# Edits to a minibinder against the ferric uptake regulation protein

The target is the ferric uptake regulation protein of Gammaproteobacteria.

Target sequence: MSMDNLAFESGHNHQHCIDQALQQARTLCKERQQRLTPVRELVLKLIWQSHQPIGAYELLPALAEAGFNSAPPTVYRALEFLQEQGFVHRIASLNAFVGCPHPEDKHQGYFLICRNCHSTSELESAPVHETLKQSAAELGFSIEQETIEVTGLCPNCRNREGSDA

Starting binder sequence: QSLADLTDKEKVENVYRAFALEDDEAILEAAGGNPELARILYEGYQAYRRRQEEVEREYADGDAADEEAALAVIDQELSEFMMRQFRRFQ

Predicted complex (target, then binder):
């Protein structure tokens, strides 16, 4: 059992994760000479506050509540920036977004997605990537982008299907 | 779903969603299956994106609130443009 694996665990301090993600974004934007505007910061915060991947349209009411222009282009511009900086990942099969815990290493995420509660964890990717790289090289194919999303049951939902909760 | 069943706001929201997906099939569906309308919406969206980028460059070292106000004008113009195109193609 991995001692560093907090995936799918209930009861972690979610506010702490949010605070860390926001501080990372401020630091990285300063280092990269990028502007983390109040709208961009709020969108990132809302994505991290969500316990499941959140869609762009679902962010509109919270922007309005905070006094920002809540038109869809405002959200999509912010999401485009956050993706470009590596702060969020888009989950293509859900058309939704999750926060990236390692934005310093701009990367494409590999995801495990619970079909029941939609909780999402980023998979440790190195062995999978090396297998794909080798297979592609045998065909002379140059990999430019990977999208890997795996649907299943998280431990909590698997336990509920195996017991009367 | 037929365009006739949607409000103007819903039509515009479907277009924004389709462009966020960068999916030609979704763009055509948001245009009610009409390829000429889809092309017009796509070209109009790209023109407004260029204007948005110009505002972002202009305000790069300015007040974020002033930038958001300028972008809100462009956002409204894009929505009005889309509504006009939907009415033309009814």
């Amino acid at each position: 059992m991995s001692m560093d694996n907090l995936a799918f665990e209930s009861g972690h301090n979610h506010q702490h994760c949010i605070d860390q993600a926001l501080q990372q974004a401020r630091t990285l934007c300063k280092e990269r000479q990028q502007r983390l505007t109040p709208v961009r910061e709020l969108v990132l915060k809302l994505i991290w506050q969500s316990h499941q991947p959140i869609g762009a349209y679902e962010l509109l009411p919270a922007l309005a509540e905070a006094g920002f222009n809540s038109a869809p282009p405002t959200v999509y511009r912010a999401l485009e920036f956050l993706q470009e900086q590596g702060f969020v990942h888009r989950i293509a099969s859900l058309n939704a977004f999750v926060g990236c815990p390692h934005p310093e290493d701009k990367h494409q995420g590999y995801f495990l997605i619970c079909r029941n509660c939609h909780s999402t964890s980023e998979l440790e990717s190195a062995p999978v990537h090396e297998t794909l790289k080798q297979s592609a090289a045998e065909l002379g194919f140059s990999i430019e982008q990977e999208t890997i999303e795996v649907t299943g049951l998280c431990p909590n939902c698997r336990n509920r299907e195996g017991s009367d909760a | 779903q037929s365009l006739a069943d949607l409000t103007d706001k819903e039509k515009v929201e479907n277009v924004y969603r389709a462009f966020a997906l960068e999916d030609d099939e979704a763009i055509l569906e948001a245009a009610g299956g009409n390829p000429e309308l889809a092309r017009i919406l796509y070209e109009g969206y790209q023109a407004y994106r260029r204007r948005q980028e110009e505002v972002e460059r202009e305000y790069a070292d300015g007040d974020a609130a002033d930038e958001e106000a300028a972008l809100a004008v462009i956002d409204q113009e894009l929505s009005e443009f889309m509504m006009r195109q939907f009415r033309r193609f009814q």

All structures and binding outcomes described here are computed predictions, and none has been measured.

## Round 1: Y59R

Y59R, in binder helix 3, ranks worse than the starting sequence, which remains the working design. Tyr59 hydrogen-bonds through its backbone to target Arg35, and the variant cannot be placed reliably on the target. Arginine keeps the same backbone, so the cause may be a positive charge near Arg35 or the loss of an aromatic ring that supports the local fold.

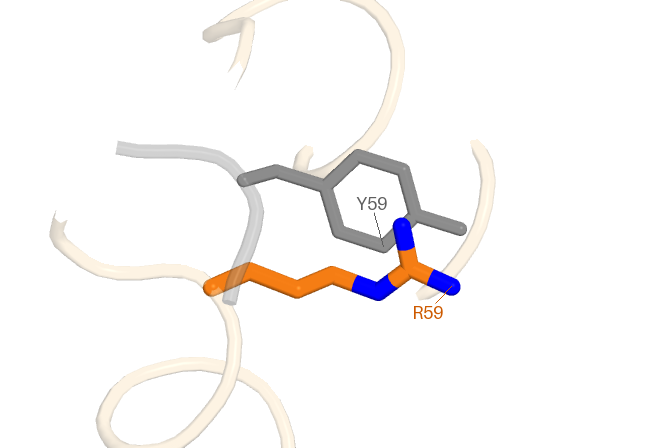
Y59R is shown with the old side chain gray and the new one orange; target residues, blue in close-ups, are too distant to appear here. Each close-up shows one of several predicted models, with close polar atoms joined by dashes; only those that persist from model to model count as bonds in the text.

## Round 2: D75N

With D75N, in helix 4, the design ranks worse. Binder Asp75 rests against target Pro73 and forms a salt bridge with Arg77, whereas the variant has no dependable binding geometry. Asparagine is similar in size but neutral, which suggests that the negative charge matters here.

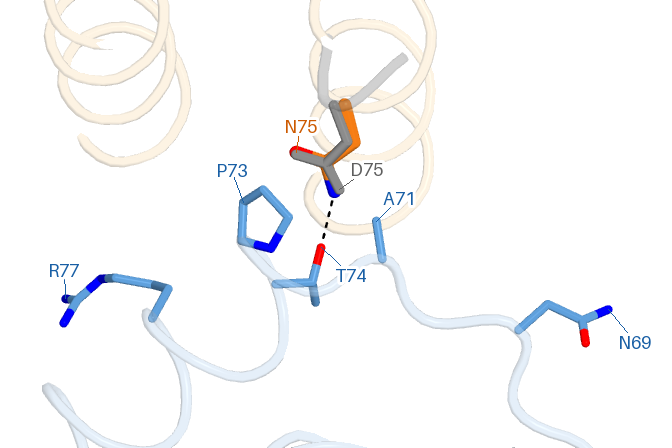
D75N is shown with target Pro73, Thr74 and Arg77.

## Round 3: Y59Q, A60P and A72V

Together, Y59Q, A60P and A72V rank worse. Binder Tyr59 loses its ring, loop residue Ala60 starts at the fringe of target Arg35, and Ala72 of helix 4 only grazes target Asn69. Proline could distort the loop and valine suits a helix less well than alanine, but the new complex is too uncertain to show which edit is responsible.

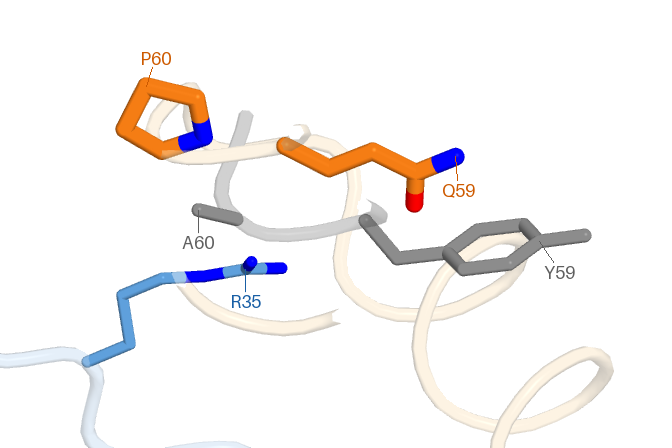
Y59Q and A60P are shown with target Arg35.

## Round 4: A20I and E68N

The pair A20I and E68N ranks worse. Ala20, in binder helix 1, lies against target Tyr76, while Glu68 in helix 4 brushes target Val39. The edits add a branched side chain and remove a charge, and without a reliable model of the complex their effects cannot be separated.

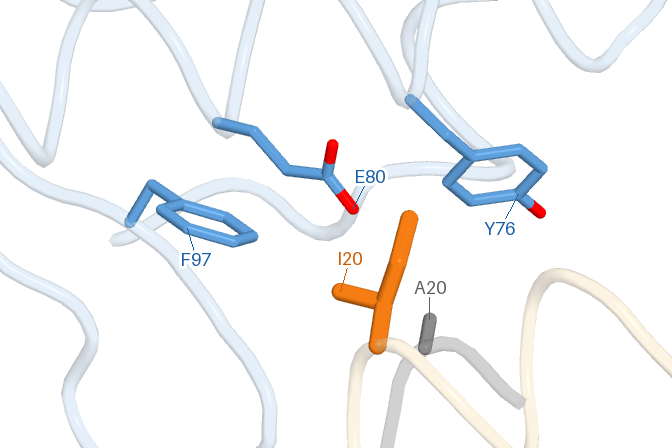
A20I is shown with target Tyr76, Glu80 and Phe97.

## Round 5: Y16F, A20M and D63P

The variant carrying Y16F, A20M and D63P ranks better and becomes the working design. In helix 1, Phe16 keeps the tyrosine's contacts with target Pro72 and Pro73 and adds Tyr76. Met20 retains target Tyr76 and extends to Phe97. Loop residue Pro63 skims target Arg35, where aspartate has no steady contact, and binder Arg17 now meets target Asn95. Fuller nonpolar coverage of the aromatic patch is a plausible cause, although no edit can be credited alone.

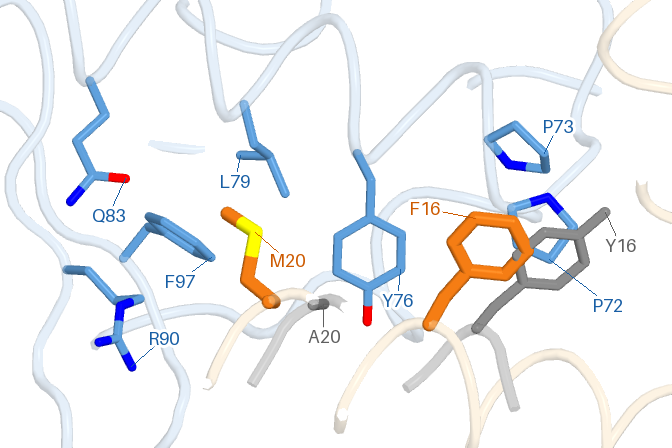
Y16F and A20M are shown with target Pro72, Pro73, Tyr76 and Phe97.

## Round 6: E13N

E13N, in helix 1, ranks far better and is carried forward. Before the edit, binder Glu13 leans on target Leu60. Asn13 instead sits against target Tyr57 and Pro72 and hydrogen-bonds to Tyr76. A short, neutral amide probably suits this ring-lined site because it supplies a hydrogen bond without burying a charge.

Other binder residues also gain contacts. Lys9 hydrogen-bonds to target Ser70, Glu10 meets target Tyr57, and the backbone of Ala72 bonds to target Asn69, suggesting a better fit across the interface.

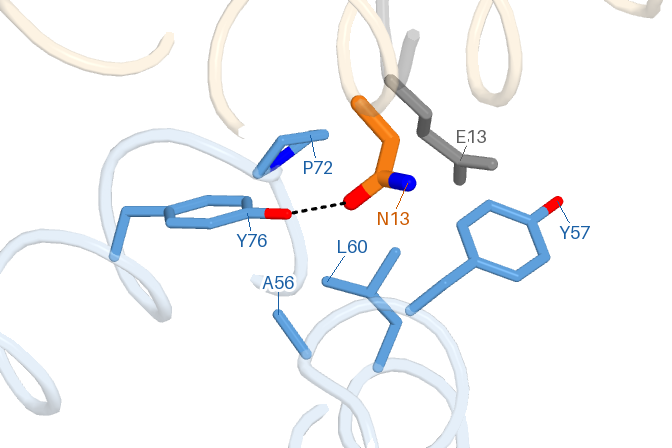
E13N is shown with target Tyr57, Leu60, Pro72 and Tyr76.

## Round 7: A60Y and P63W

Combining the loop edits A60Y and P63W gives a design that ranks worse. Both original residues lightly touch target Arg35. Trp63 does no more than that, and Tyr60 finds no steady partner, so the large rings add little. Binder Lys9 gains contact with target Tyr57, but Asn13 loses target Pro72 and Gly62 loses its backbone hydrogen bond to target Arg35. These losses may account for the decline.

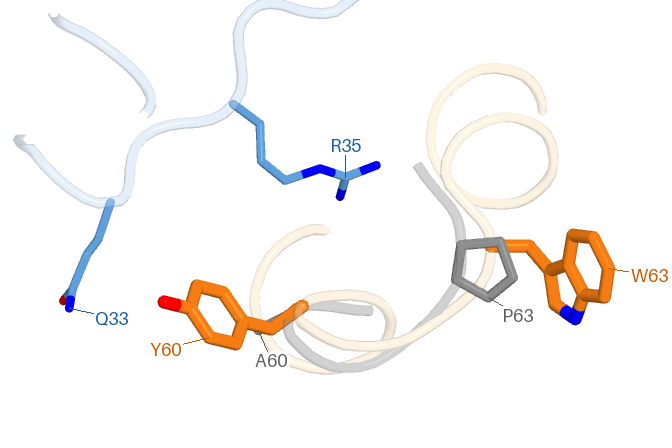
A60Y and P63W are shown with target Gln33 and Arg35.

## Round 8: F16L, Q76L and L78P

F16L, Q76L and L78P together rank far worse, with no trustworthy placement on the target. In the working design, Phe16 covers target Pro73 and Tyr76. In binder helix 4, Gln76 only grazes target Asn69 and Ala71, as Leu78 does Pro73. Losing the aromatic ring could be costly, and so could inserting proline, which interrupts a helix's backbone hydrogen bonds.

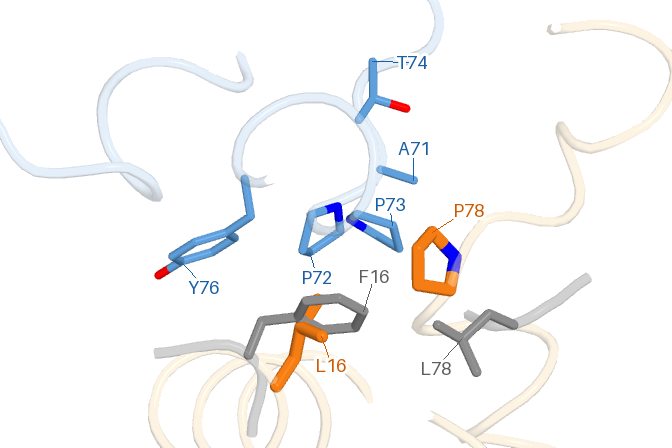
F16L and L78P, laid onto the earlier design's pose, are shown with target Pro72, Pro73 and Tyr76.

## Round 9: E10I, F16I and D75N

With E10I, F16I and D75N, the design ranks far worse. All three binder positions hold contacts beforehand: Glu10 with target Tyr57, Phe16 with Pro73 and Tyr76, and Asp75 with Pro73, Thr74 and Arg77. The aspartate both hydrogen-bonds to Thr74 and pairs with the arginine's charge. The variant's contacts cannot be read with confidence. D75N is already unfavorable alone in round 2, and the two isoleucines may add to the cost.

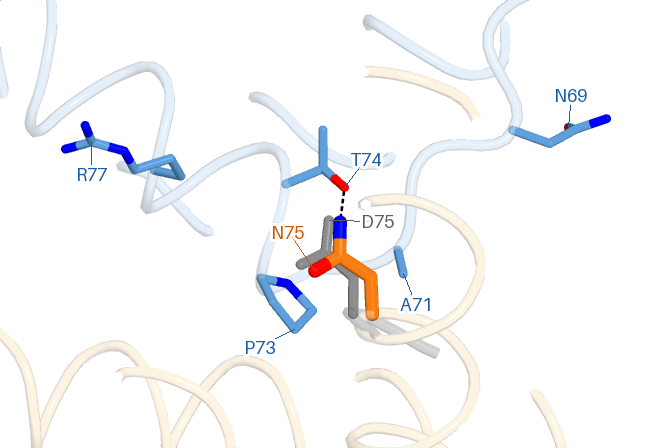
D75N is shown with target Asn69, Pro73, Thr74 and Arg77.

## Round 10: N13Q

The single edit N13Q ranks far worse. Binder Gln13 still touches target Tyr57 and Pro72 and also reaches Leu60, but the hydrogen bond to Tyr76 disappears. Binder Lys9 loses its bond to target Ser70, while Ala72 gains packing against target Asn69. Glutamine is one methylene longer than asparagine and about as long as the original glutamate, so this site appears to select for length, and neutrality alone is insufficient.

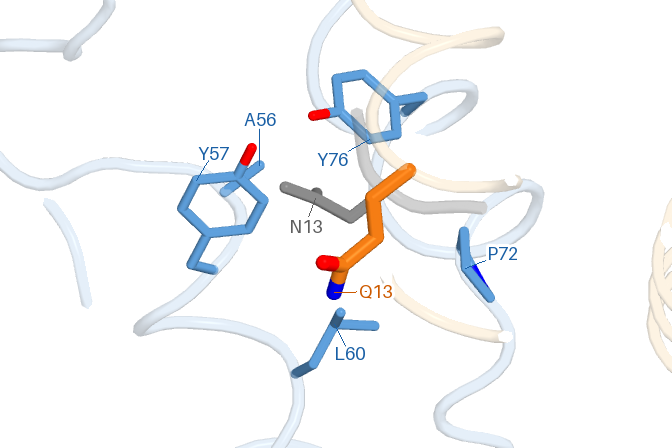
N13Q is shown with target Tyr57, Leu60, Pro72 and Tyr76.

## Round 11: M20I

M20I yields a design that ranks worse. Binder Met20 spans target Tyr76 and Phe97, whereas Ile20 makes only glancing contact with Tyr76. New contacts from binder Lys9 to target Tyr57 and from binder Tyr48 to target Pro73 do not compensate. Methionine's long, flexible chain seems to provide reach that both isoleucine and alanine lack.

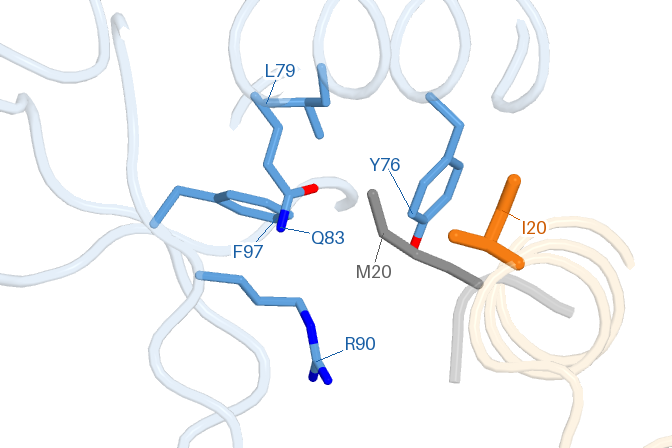
M20I is shown with target Tyr76, Leu79 and Phe97.

## Round 12: K9N

K9N, in helix 1, ranks about the same, and the working design keeps lysine. The hydrogen bond from binder Lys9 to target Ser70 gives way to faint contacts with Tyr57, Leu60, Ser70 and Pro72. That bond therefore seems to contribute little, which also makes its loss an unlikely explanation for round 10.

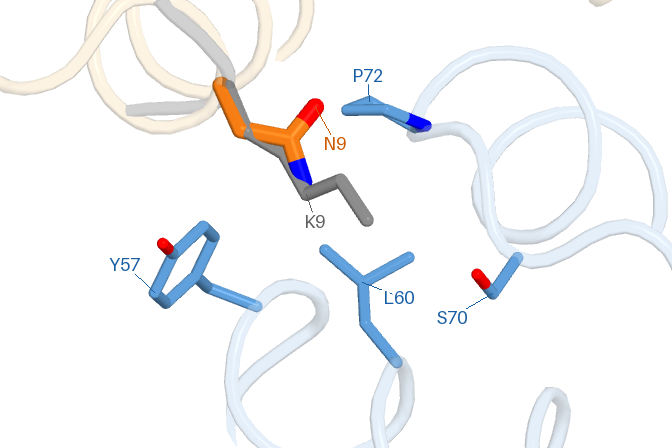
K9N is shown with target Tyr57, Leu60, Ser70 and Pro72.

## Round 13: F16A and E68L

Paired, F16A and E68L rank far worse, and no well-defined complex emerges. Alanine removes the binder ring that lies on target Pro73 and Tyr76, while leucine replaces a glutamate that contacts target Val39. Every variant lacking an aromatic residue at position 16 fares badly, but each carries other edits, so the ring's importance remains an inference.

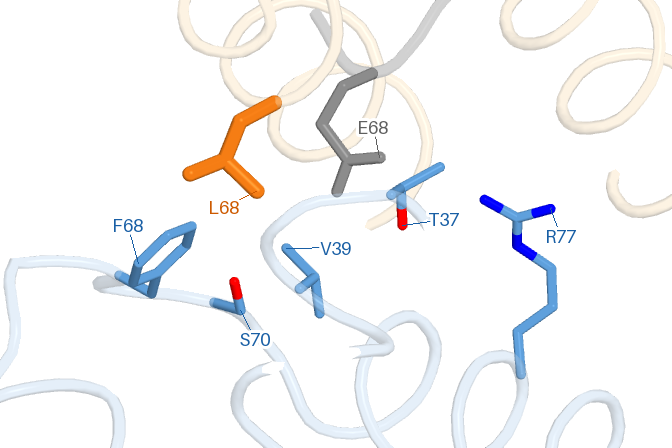
E68L is shown with target Thr37, Val39 and Arg77.

## Round 14: E10D, L21G and R84E

The combination of E10D, L21G and R84E ranks worse. Binder Asp10 trades packing against target Tyr57 for a hydrogen bond to it. Leu21 brushes target Arg90 and Asn95, Gly21 only Arg90, and position 84 in helix 4 has no steady contact in either form. Binder Met20 gains target Leu79, but Asn13 loses target Pro72. Glycine may destabilize helix 1, though the contacts identify no single cause.

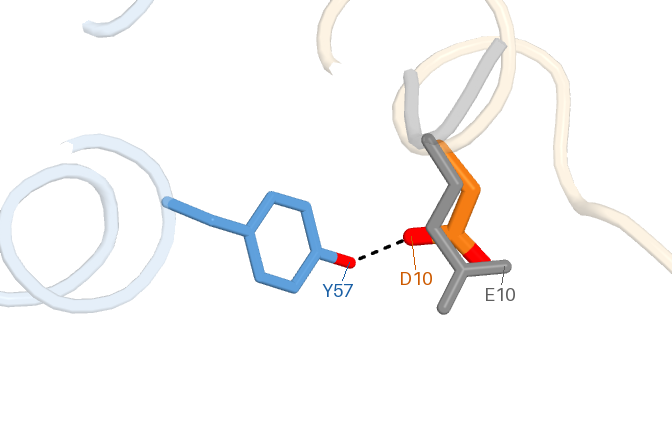
E10D is shown with target Tyr57.

## Round 15: K9L and L71S

With K9L and L71S, the design ranks better, and both edits are kept. Binder Leu9 exchanges the hydrogen bond to target Ser70 for packing against Tyr57, Leu60 and Pro72, a largely nonpolar surface suited to leucine. In helix 4, Ser71 retains only a trace of leucine's contact with target Arg77, and binder Tyr48 gains contact with target Pro73. The new packing at position 9 is a plausible source of the gain, but neither edit is tested alone.

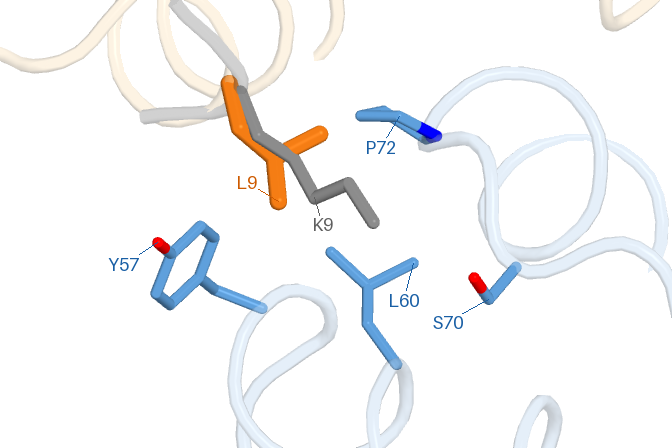
K9L is shown with target Tyr57, Leu60, Ser70 and Pro72.

## The resulting design

The best design carries K9L, E13N, Y16F, A20M, D63P and L71S. It ranks far better than the start, and its interface is predicted with confidence.

Final binder sequence: QSLADLTDLEKVNNVFRAFMLEDDEAILEAAGGNPELARILYEGYQAYRRRQEEVEREYADGPAADEEAASAVIDQELSEFMMRQFRRFQ

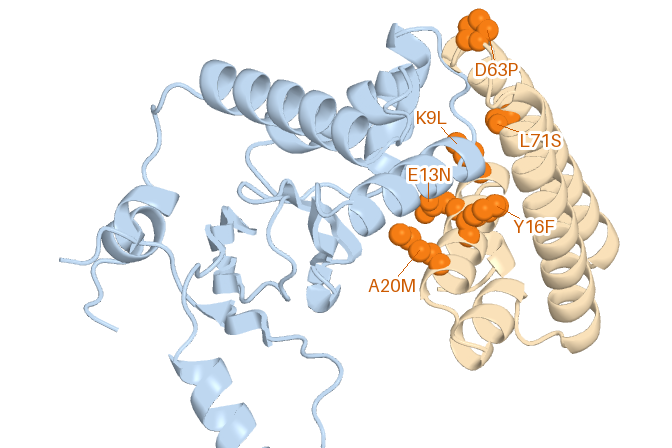
The whole complex is shown with the target pale blue, the binder pale orange and the side chains that differ from the start as orange spheres.

## What the target wants from a binder

Along binder helix 1, the predictions favor nonpolar side chains around one precisely sized polar residue. Asn13, hydrogen-bonded to target Tyr76, has the strongest single-edit support. Around it, Leu9 covers target Tyr57, Leu60 and Pro72, aromatic Phe16 lies on Pro73 and Tyr76, and the long Met20 reaches Phe97.

On helix 4, they favor a negative charge at position 75, opposite target Arg77. Binder Arg49 and Glu67 form modelled salt bridges with target Glu80 and Arg35, respectively, though neither is tested by an edit. The backbones of binder Tyr59 and Gly62 also hold Arg35.

The predictions disfavor glutamine or glutamate at binder position 13, isoleucine at 20, arginine at 59 and asparagine at 75. With less certainty, because the edits come in groups, they also argue against removing the ring at 16, placing bulky aromatics at loop positions 60 and 63, and introducing proline or glycine into the interface helices.